The target is a YciI family protein from Rhizobium sp. WL3, and its sequence, possibly a single domain, is: MQYLLLIYENEEIFGGPDKMGPIMADLGPRHFAFSHELGEKMHAGAGLKGTEAATTVRTTAGKQTIHDGPFAETREQLGGFYLVEAEDLDAAIAIARKVPLGKDGAIEVRPLLPMPPGLATKR

The binder starts as a helical minibinder of 67 residues: SDIVDGLTEEEFEAIIQIFAFYGLEDYIAPARDRESLKALVDRWSDDQKEALREAVASIREILRRSQ

The site follows a largely hydrophobic helical stretch of the target, from M20, I23 and M24 past G28 and P29 to H31, F32 and H36. Target strand residues A46, G47 and Y82 lie alongside. Nothing here rests on binding measurements; every structure and outcome is a prediction.

Round 1 makes E54Q and L63R in binder helix 4, a large predicted loss against the start. L63 originally rests against target F32, while E54 only grazes target A25. The mutant cannot be placed reliably, so a poor fit of charged arginine against the aromatic ring is only an inference.

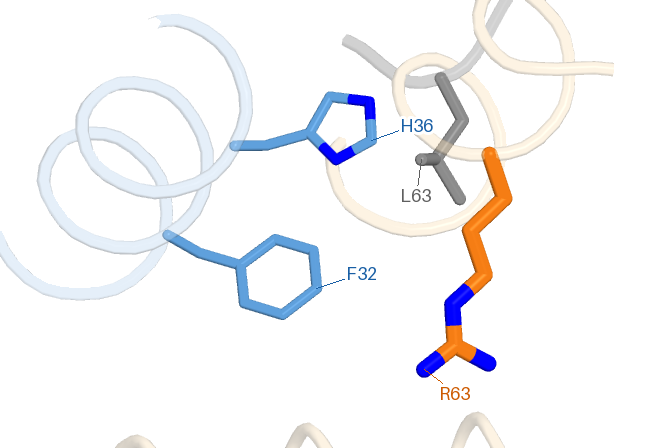
L63R near target F32 and H36, with the old side chain gray, the new one orange and target residues blue. Each close-up shows one of several predicted models, with close polar atoms joined by dashes; only those that persist from model to model count as bonds in the text.

Round 2 tries A51H and I62T, also in helix 4, and the pair is predicted to improve binding. Histidine keeps alanine's contact with target G21 and reaches target A25. Threonine stays on target F32 and A33 but trades target P29 for H36, plausibly a suitable neighbour for a small polar group. Binder F21 loses its backbone hydrogen bond to target G47. Either mutation could supply the gain, and both enter the running best.

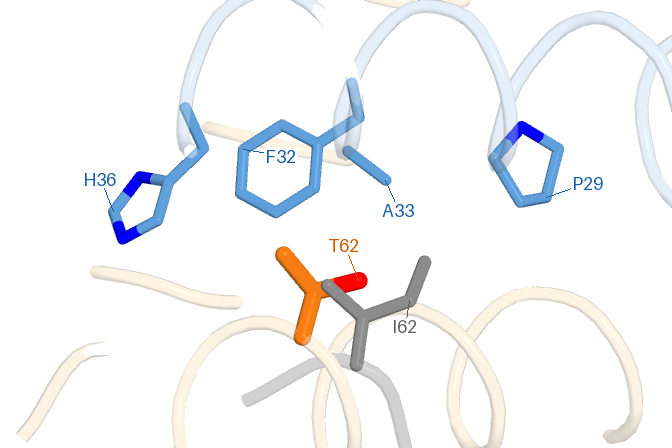
I62T beside target P29, F32, A33 and H36.

In round 3, F19Y in helix 2 and Y27G in the following loop give a predicted loss. Position 19 keeps target M24 but releases M20. Glycine gives up tyrosine's contacts with target G16 and P17, including a hydrogen bond to the G16 backbone, and binder Y22 loses its bond to the target L27 backbone. Thinner coverage of this end of the site probably costs the design, and neither mutation is kept.

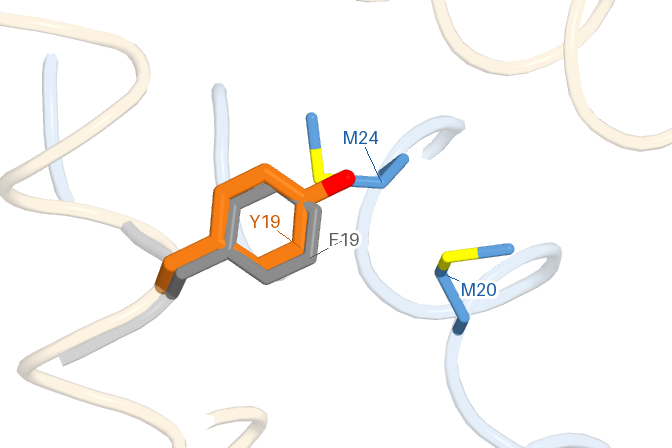
F19Y with target M20 and M24.

Round 4 combines W44F with the reversions H51A and T62I, and is predicted to impair binding. Loop residue 44 still meets target M20, but A51 only skims the target, and I62 returns from target H36 to P29. This agrees with round 2, although W44F may share the blame.

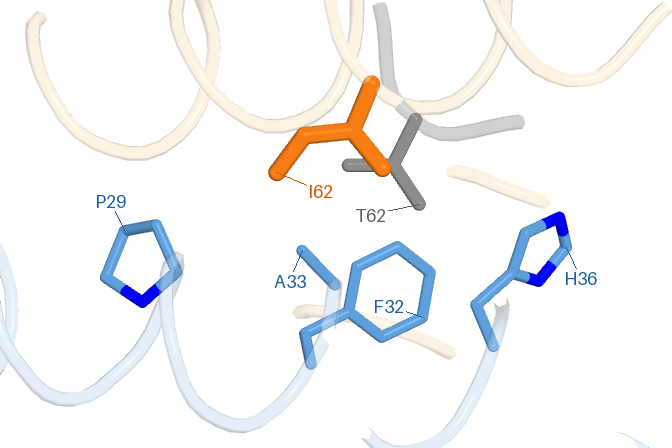
T62I among target P29, F32, A33 and H36.

F19L, E25V and L52M make up round 5, a predicted loss. Leucine at 19 holds target M20 but not M24, which binder M52 now contacts from helix 4. Loop residue 25 loses a marginal contact with target K49. Both replacements tried for F19 touch just one of the methionines, suggesting that phenylalanine spans them better, though neither is tested alone.

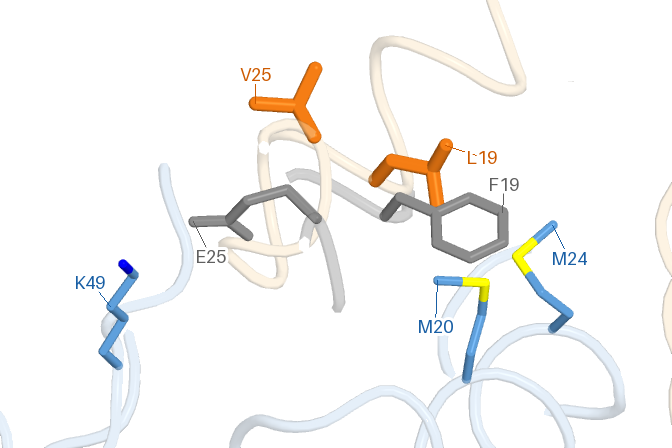
F19L and E25V with target M20, M24 and K49.

Round 6 pairs F12L with H51E and yields a predicted loss. Position 12, in helix 2, has no stable target contact either way. Glutamate at 51 retains target G21 but loses A25, so a ring may cover these small residues better than a carboxylate. F12L could also affect the binder's own fold.

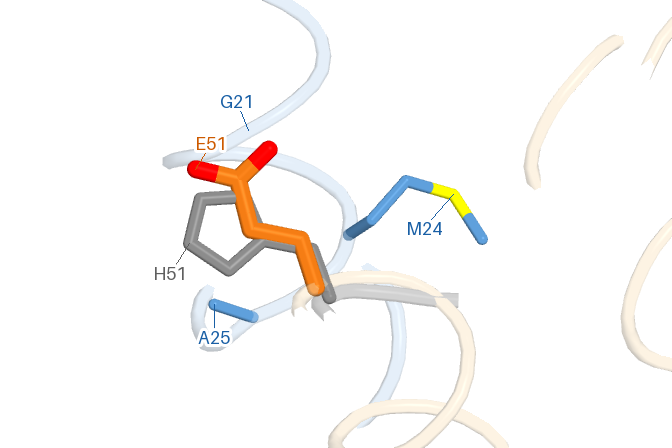
H51E near target G21, M24 and A25.

Round 7, with E54D and A55E in helix 4, is predicted to impair binding greatly. In the running best, A55 sits against target M24 and E54 lies at the fringe of target A25. The mutant has no dependable bound model. A larger, charged side chain at 55 plausibly suits the methionine poorly.

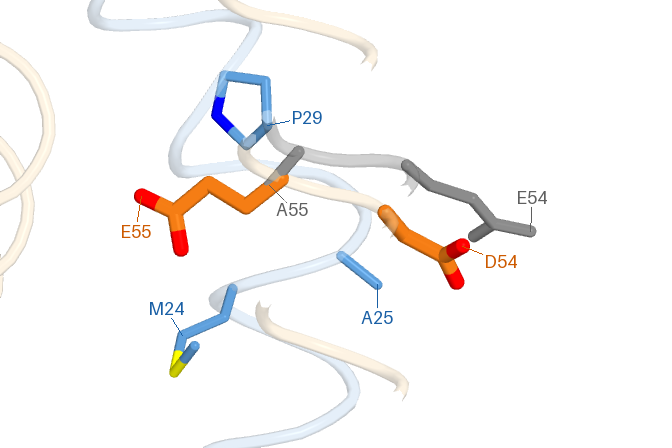
A55E and E54D beside target M24, A25 and P29.

Round 8 introduces Y22W in helix 2 and L24F in the adjoining loop, leaving predicted binding essentially unchanged. Tryptophan covers target I23, L27, G28 and H31 as tyrosine does, without the hydrogen bonds to L27 and H31. F24 extends from target I23 onto M20 and M24. Binder D26 gains a salt bridge to target K49, while binder F21 leaves target H31. These changes may cancel, and the round 2 design remains the running best.

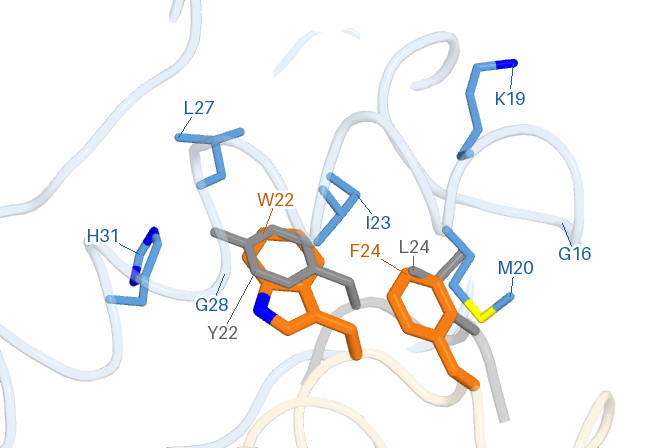
Y22W and L24F with target M20, I23, L27, G28, H31 and nearby residues.

Round 9 changes helix 2 with A14R, I18V and F21L, for a large predicted loss. Beforehand, A14 touches target F32, I18 spans target G28, P29 and F32, and F21 lies against target H31, A46, G47 and Y82. No trustworthy placement emerges afterwards. Adding a bulky charge while shrinking two hydrophobic side chains may spoil the fit of this central helix.

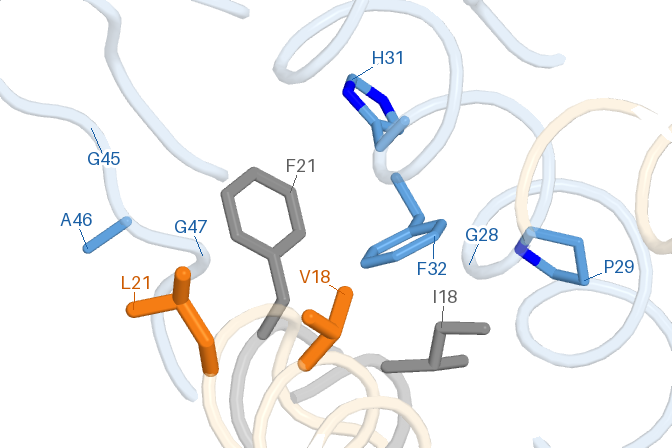
F21L and I18V near target G28, P29, H31, F32 and G45 to G47.

A55N and L63I follow in round 10, and the predicted loss is large. The original residues contact target M24 and F32 respectively, but the mutant complex is too uncertain to read. As in round 7, position 55 may lack room for a larger polar group, although branching at 63 could also disturb helix 4.

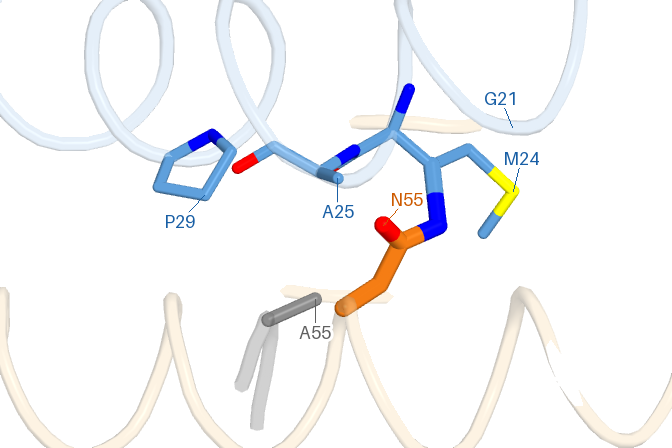
A55N among target G21, M24, A25 and P29.

Round 11 tests L24Q and I59T, which are predicted to impair binding. Leucine's contact with target I23 gives way to glancing contacts around target P17, M20 and I23. T59, in helix 4, still touches target F32. Both mutations put polar groups against hydrophobic surface, a likely cost.

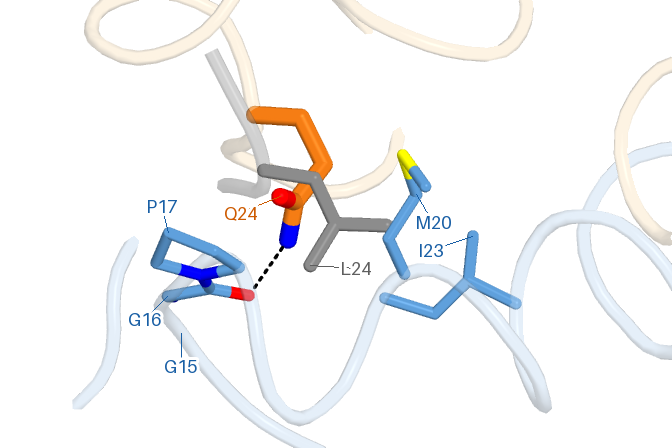
L24Q with target G15, G16, P17, M20 and I23.

In round 12, F21L and Y22N produce a predicted loss. L21 keeps target A46 and forms a backbone hydrogen bond with G47, but loses target H31 and Y82. N22 retains only target I23. The smaller side chains seem unable to fill the space the two rings occupy around target H31.

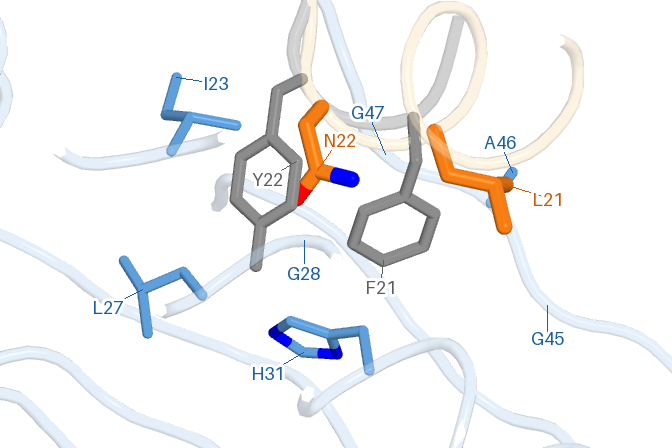
Y22N and F21L beside target I23, L27, G28, H31 and G45 to G47.

Round 13 brings I59M and T62Y, and a large predicted loss. I59 and T62 both adjoin target F32, with T62 also meeting target A33 and H36. Tyrosine may be too bulky there, but without a reliable mutant complex the cause stays open.

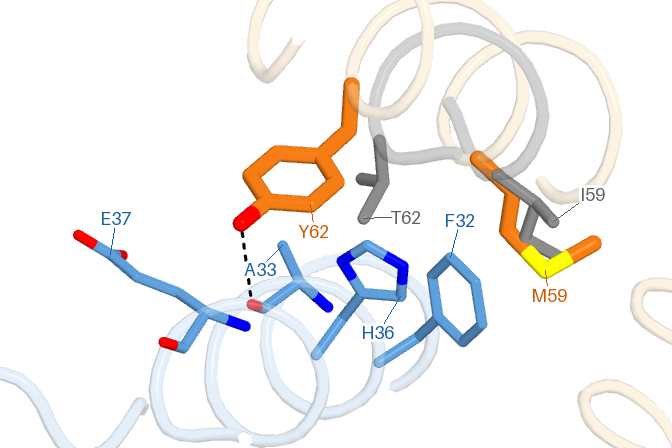
T62Y and I59M near target F32, A33, H36 and E37.

Round 14 makes Y22F and K38R, a predicted gain. Phenylalanine preserves the contacts with target I23, L27, G28 and H31 while dropping tyrosine's hydrogen bonds. Those bonds may not repay the cost of removing the hydroxyl from water. Position 38, in helix 3, has no lasting target contact, so Y22F is the likelier contributor, though it is not isolated. Both are carried forward.

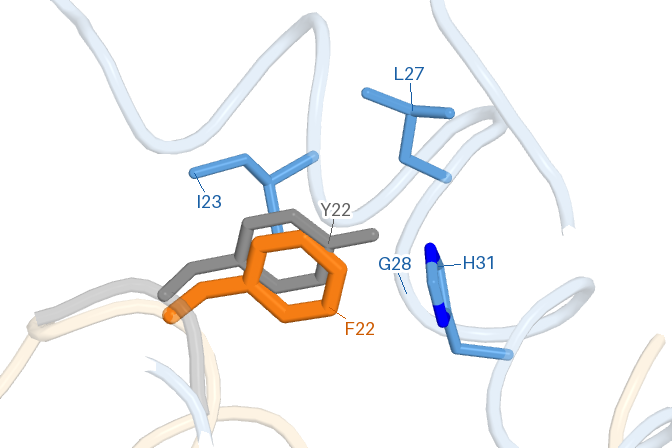
Y22F with target I23, L27, G28 and H31.

Round 15 combines F22Y with Q48K in helix 4 and is predicted to impair binding. Tyrosine regains the hydrogen bond to target H31 and touches target F14, while position 48 stays on target M20. The added contacts do not explain the loss. It fits a preference for phenylalanine, but a charge beside the methionine could also matter.

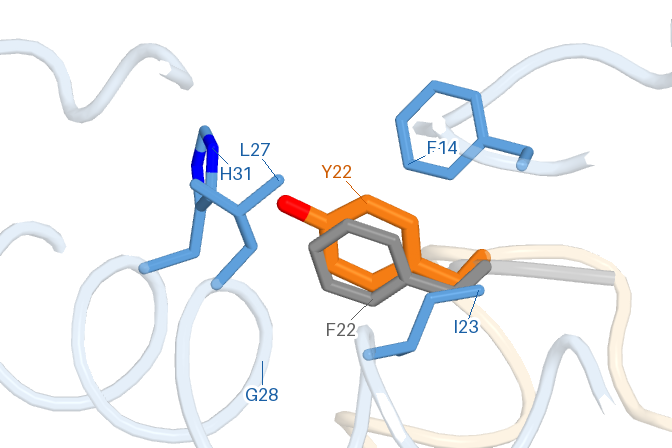
F22Y among target F14, I23, L27, G28 and H31.

With F21V, F22L and L24I, round 16 shows a large predicted loss. V21 merely brushes target G47, abandoning H31, A46 and Y82. L22 loses target L27 and H31, and I24 shifts from target I23 to M20 and M24. As in round 12, removing both rings appears to hollow out the interface.

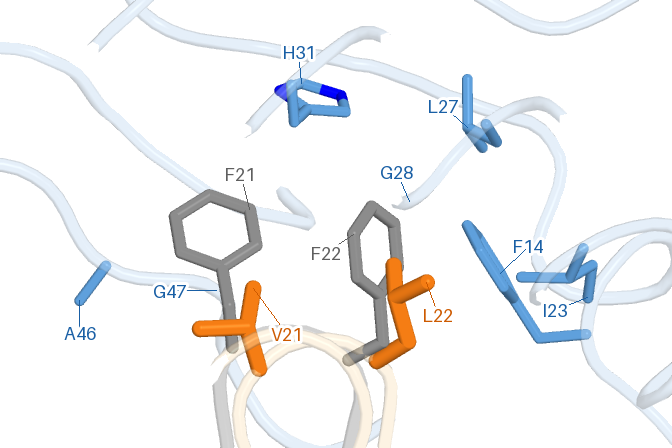
F22L and F21V near target F14, I23, L27, G28, H31, A46 and G47.

Round 17 applies E13A in helix 2 and E25D and W44Y in loops, and the set is predicted to improve binding. Positions 13 and 25 make no consistent target contact before or after, and Y44 meets target M20 as tryptophan does. Binder L24 gains target M24, while binder Y27 loses target M20. These shifts offer no clear explanation. All three mutations join the running best.

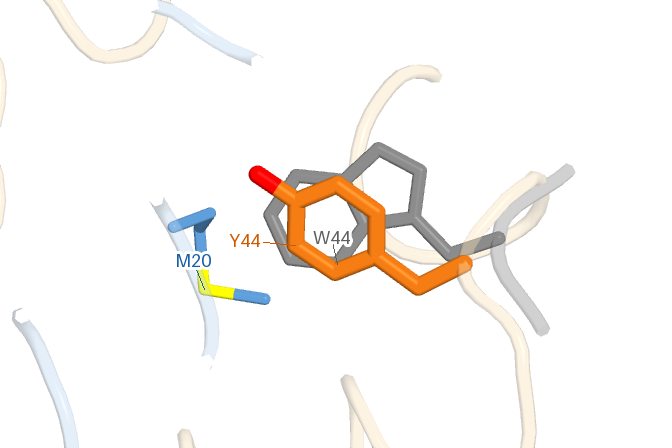
W44Y beside target M20.

Round 18 tries F22Y, E54H and S66D, with a large predicted loss. Tyrosine bonds to target H31, but position 22 loses target F14 and a backbone hydrogen bond to target G16. Binder L24 also leaves target M20 and M24. In helix 4, H54 settles against target A25, and D66 keeps the hydrogen bond to target H36 while adding contact with it. The losses around binder positions 22 and 24 may outweigh these additions.

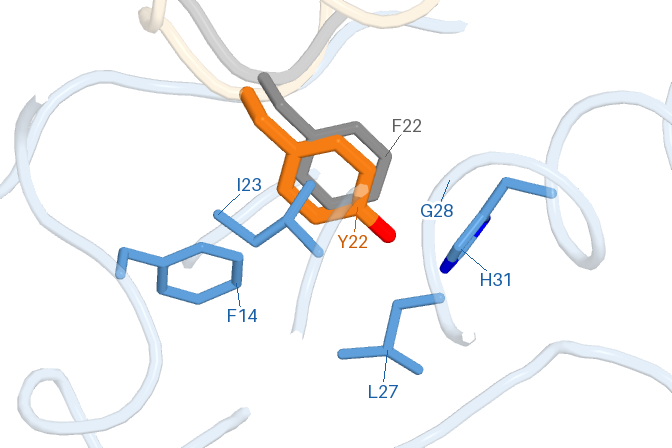
F22Y with target F14, I23, L27, G28 and H31.

In round 19, D2E and S58G are predicted to impair binding. Position 2, in helix 1, stays off the interface. Glycine at 58 nearly loses serine's contact with target P29, and its flexibility may also weaken helix 4. Neither mutation is kept.

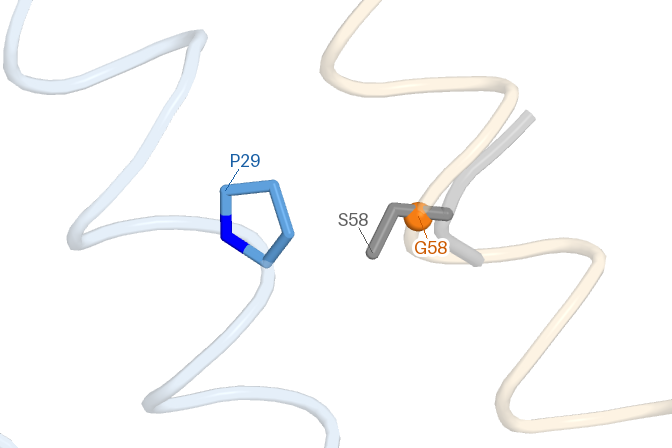
S58G near target P29.

The overall best is the round 17 design, a large predicted gain over the start. It carries E13A, Y22F, E25D, K38R, W44Y, A51H and I62T: SDIVDGLTEEEFAAIIQIFAFFGLDDYIAPARDRESLRALVDRYSDDQKEHLREAVASIRETLRRSQ

Its interface is modelled with confidence and includes polar links absent at the start: a hydrogen bond from binder Q17 to target S35, and salt bridges from binder D26 and R65 to target K49 and E37 respectively.

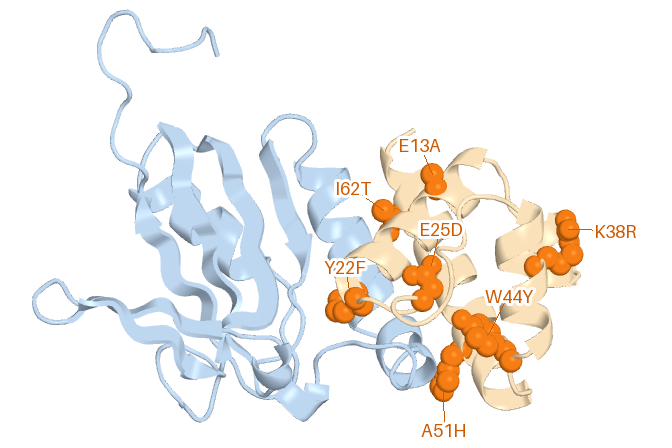
The whole final complex, with the target pale blue, the binder pale orange and side chains that differ from the start as orange spheres.

Against this target, the predictions favor aromatic rings at binder positions 21 and 22: phenylalanine at 21 reaching the target's strands, and preferably phenylalanine at 22 against target I23, L27, G28 and H31. They favor hydrophobic F19 and L24 over the target's M20 and M24 patch, with tyrosine at 44 and histidine at 51 alongside. Around target F32 they favor binder A14, I18, I59 and L63, with a small polar T62 toward target H36. Since every round changes several residues, these individual preferences remain inferences. Predicted losses accompany larger polar residues at 55, arginine or extra bulk near target F32, glycine at 27 or 58, and smaller nonaromatic residues at 21 and 22. Overall, the predictions favor close hydrophobic coverage of the target's helical face over extra side-chain hydrogen bonds at its centre.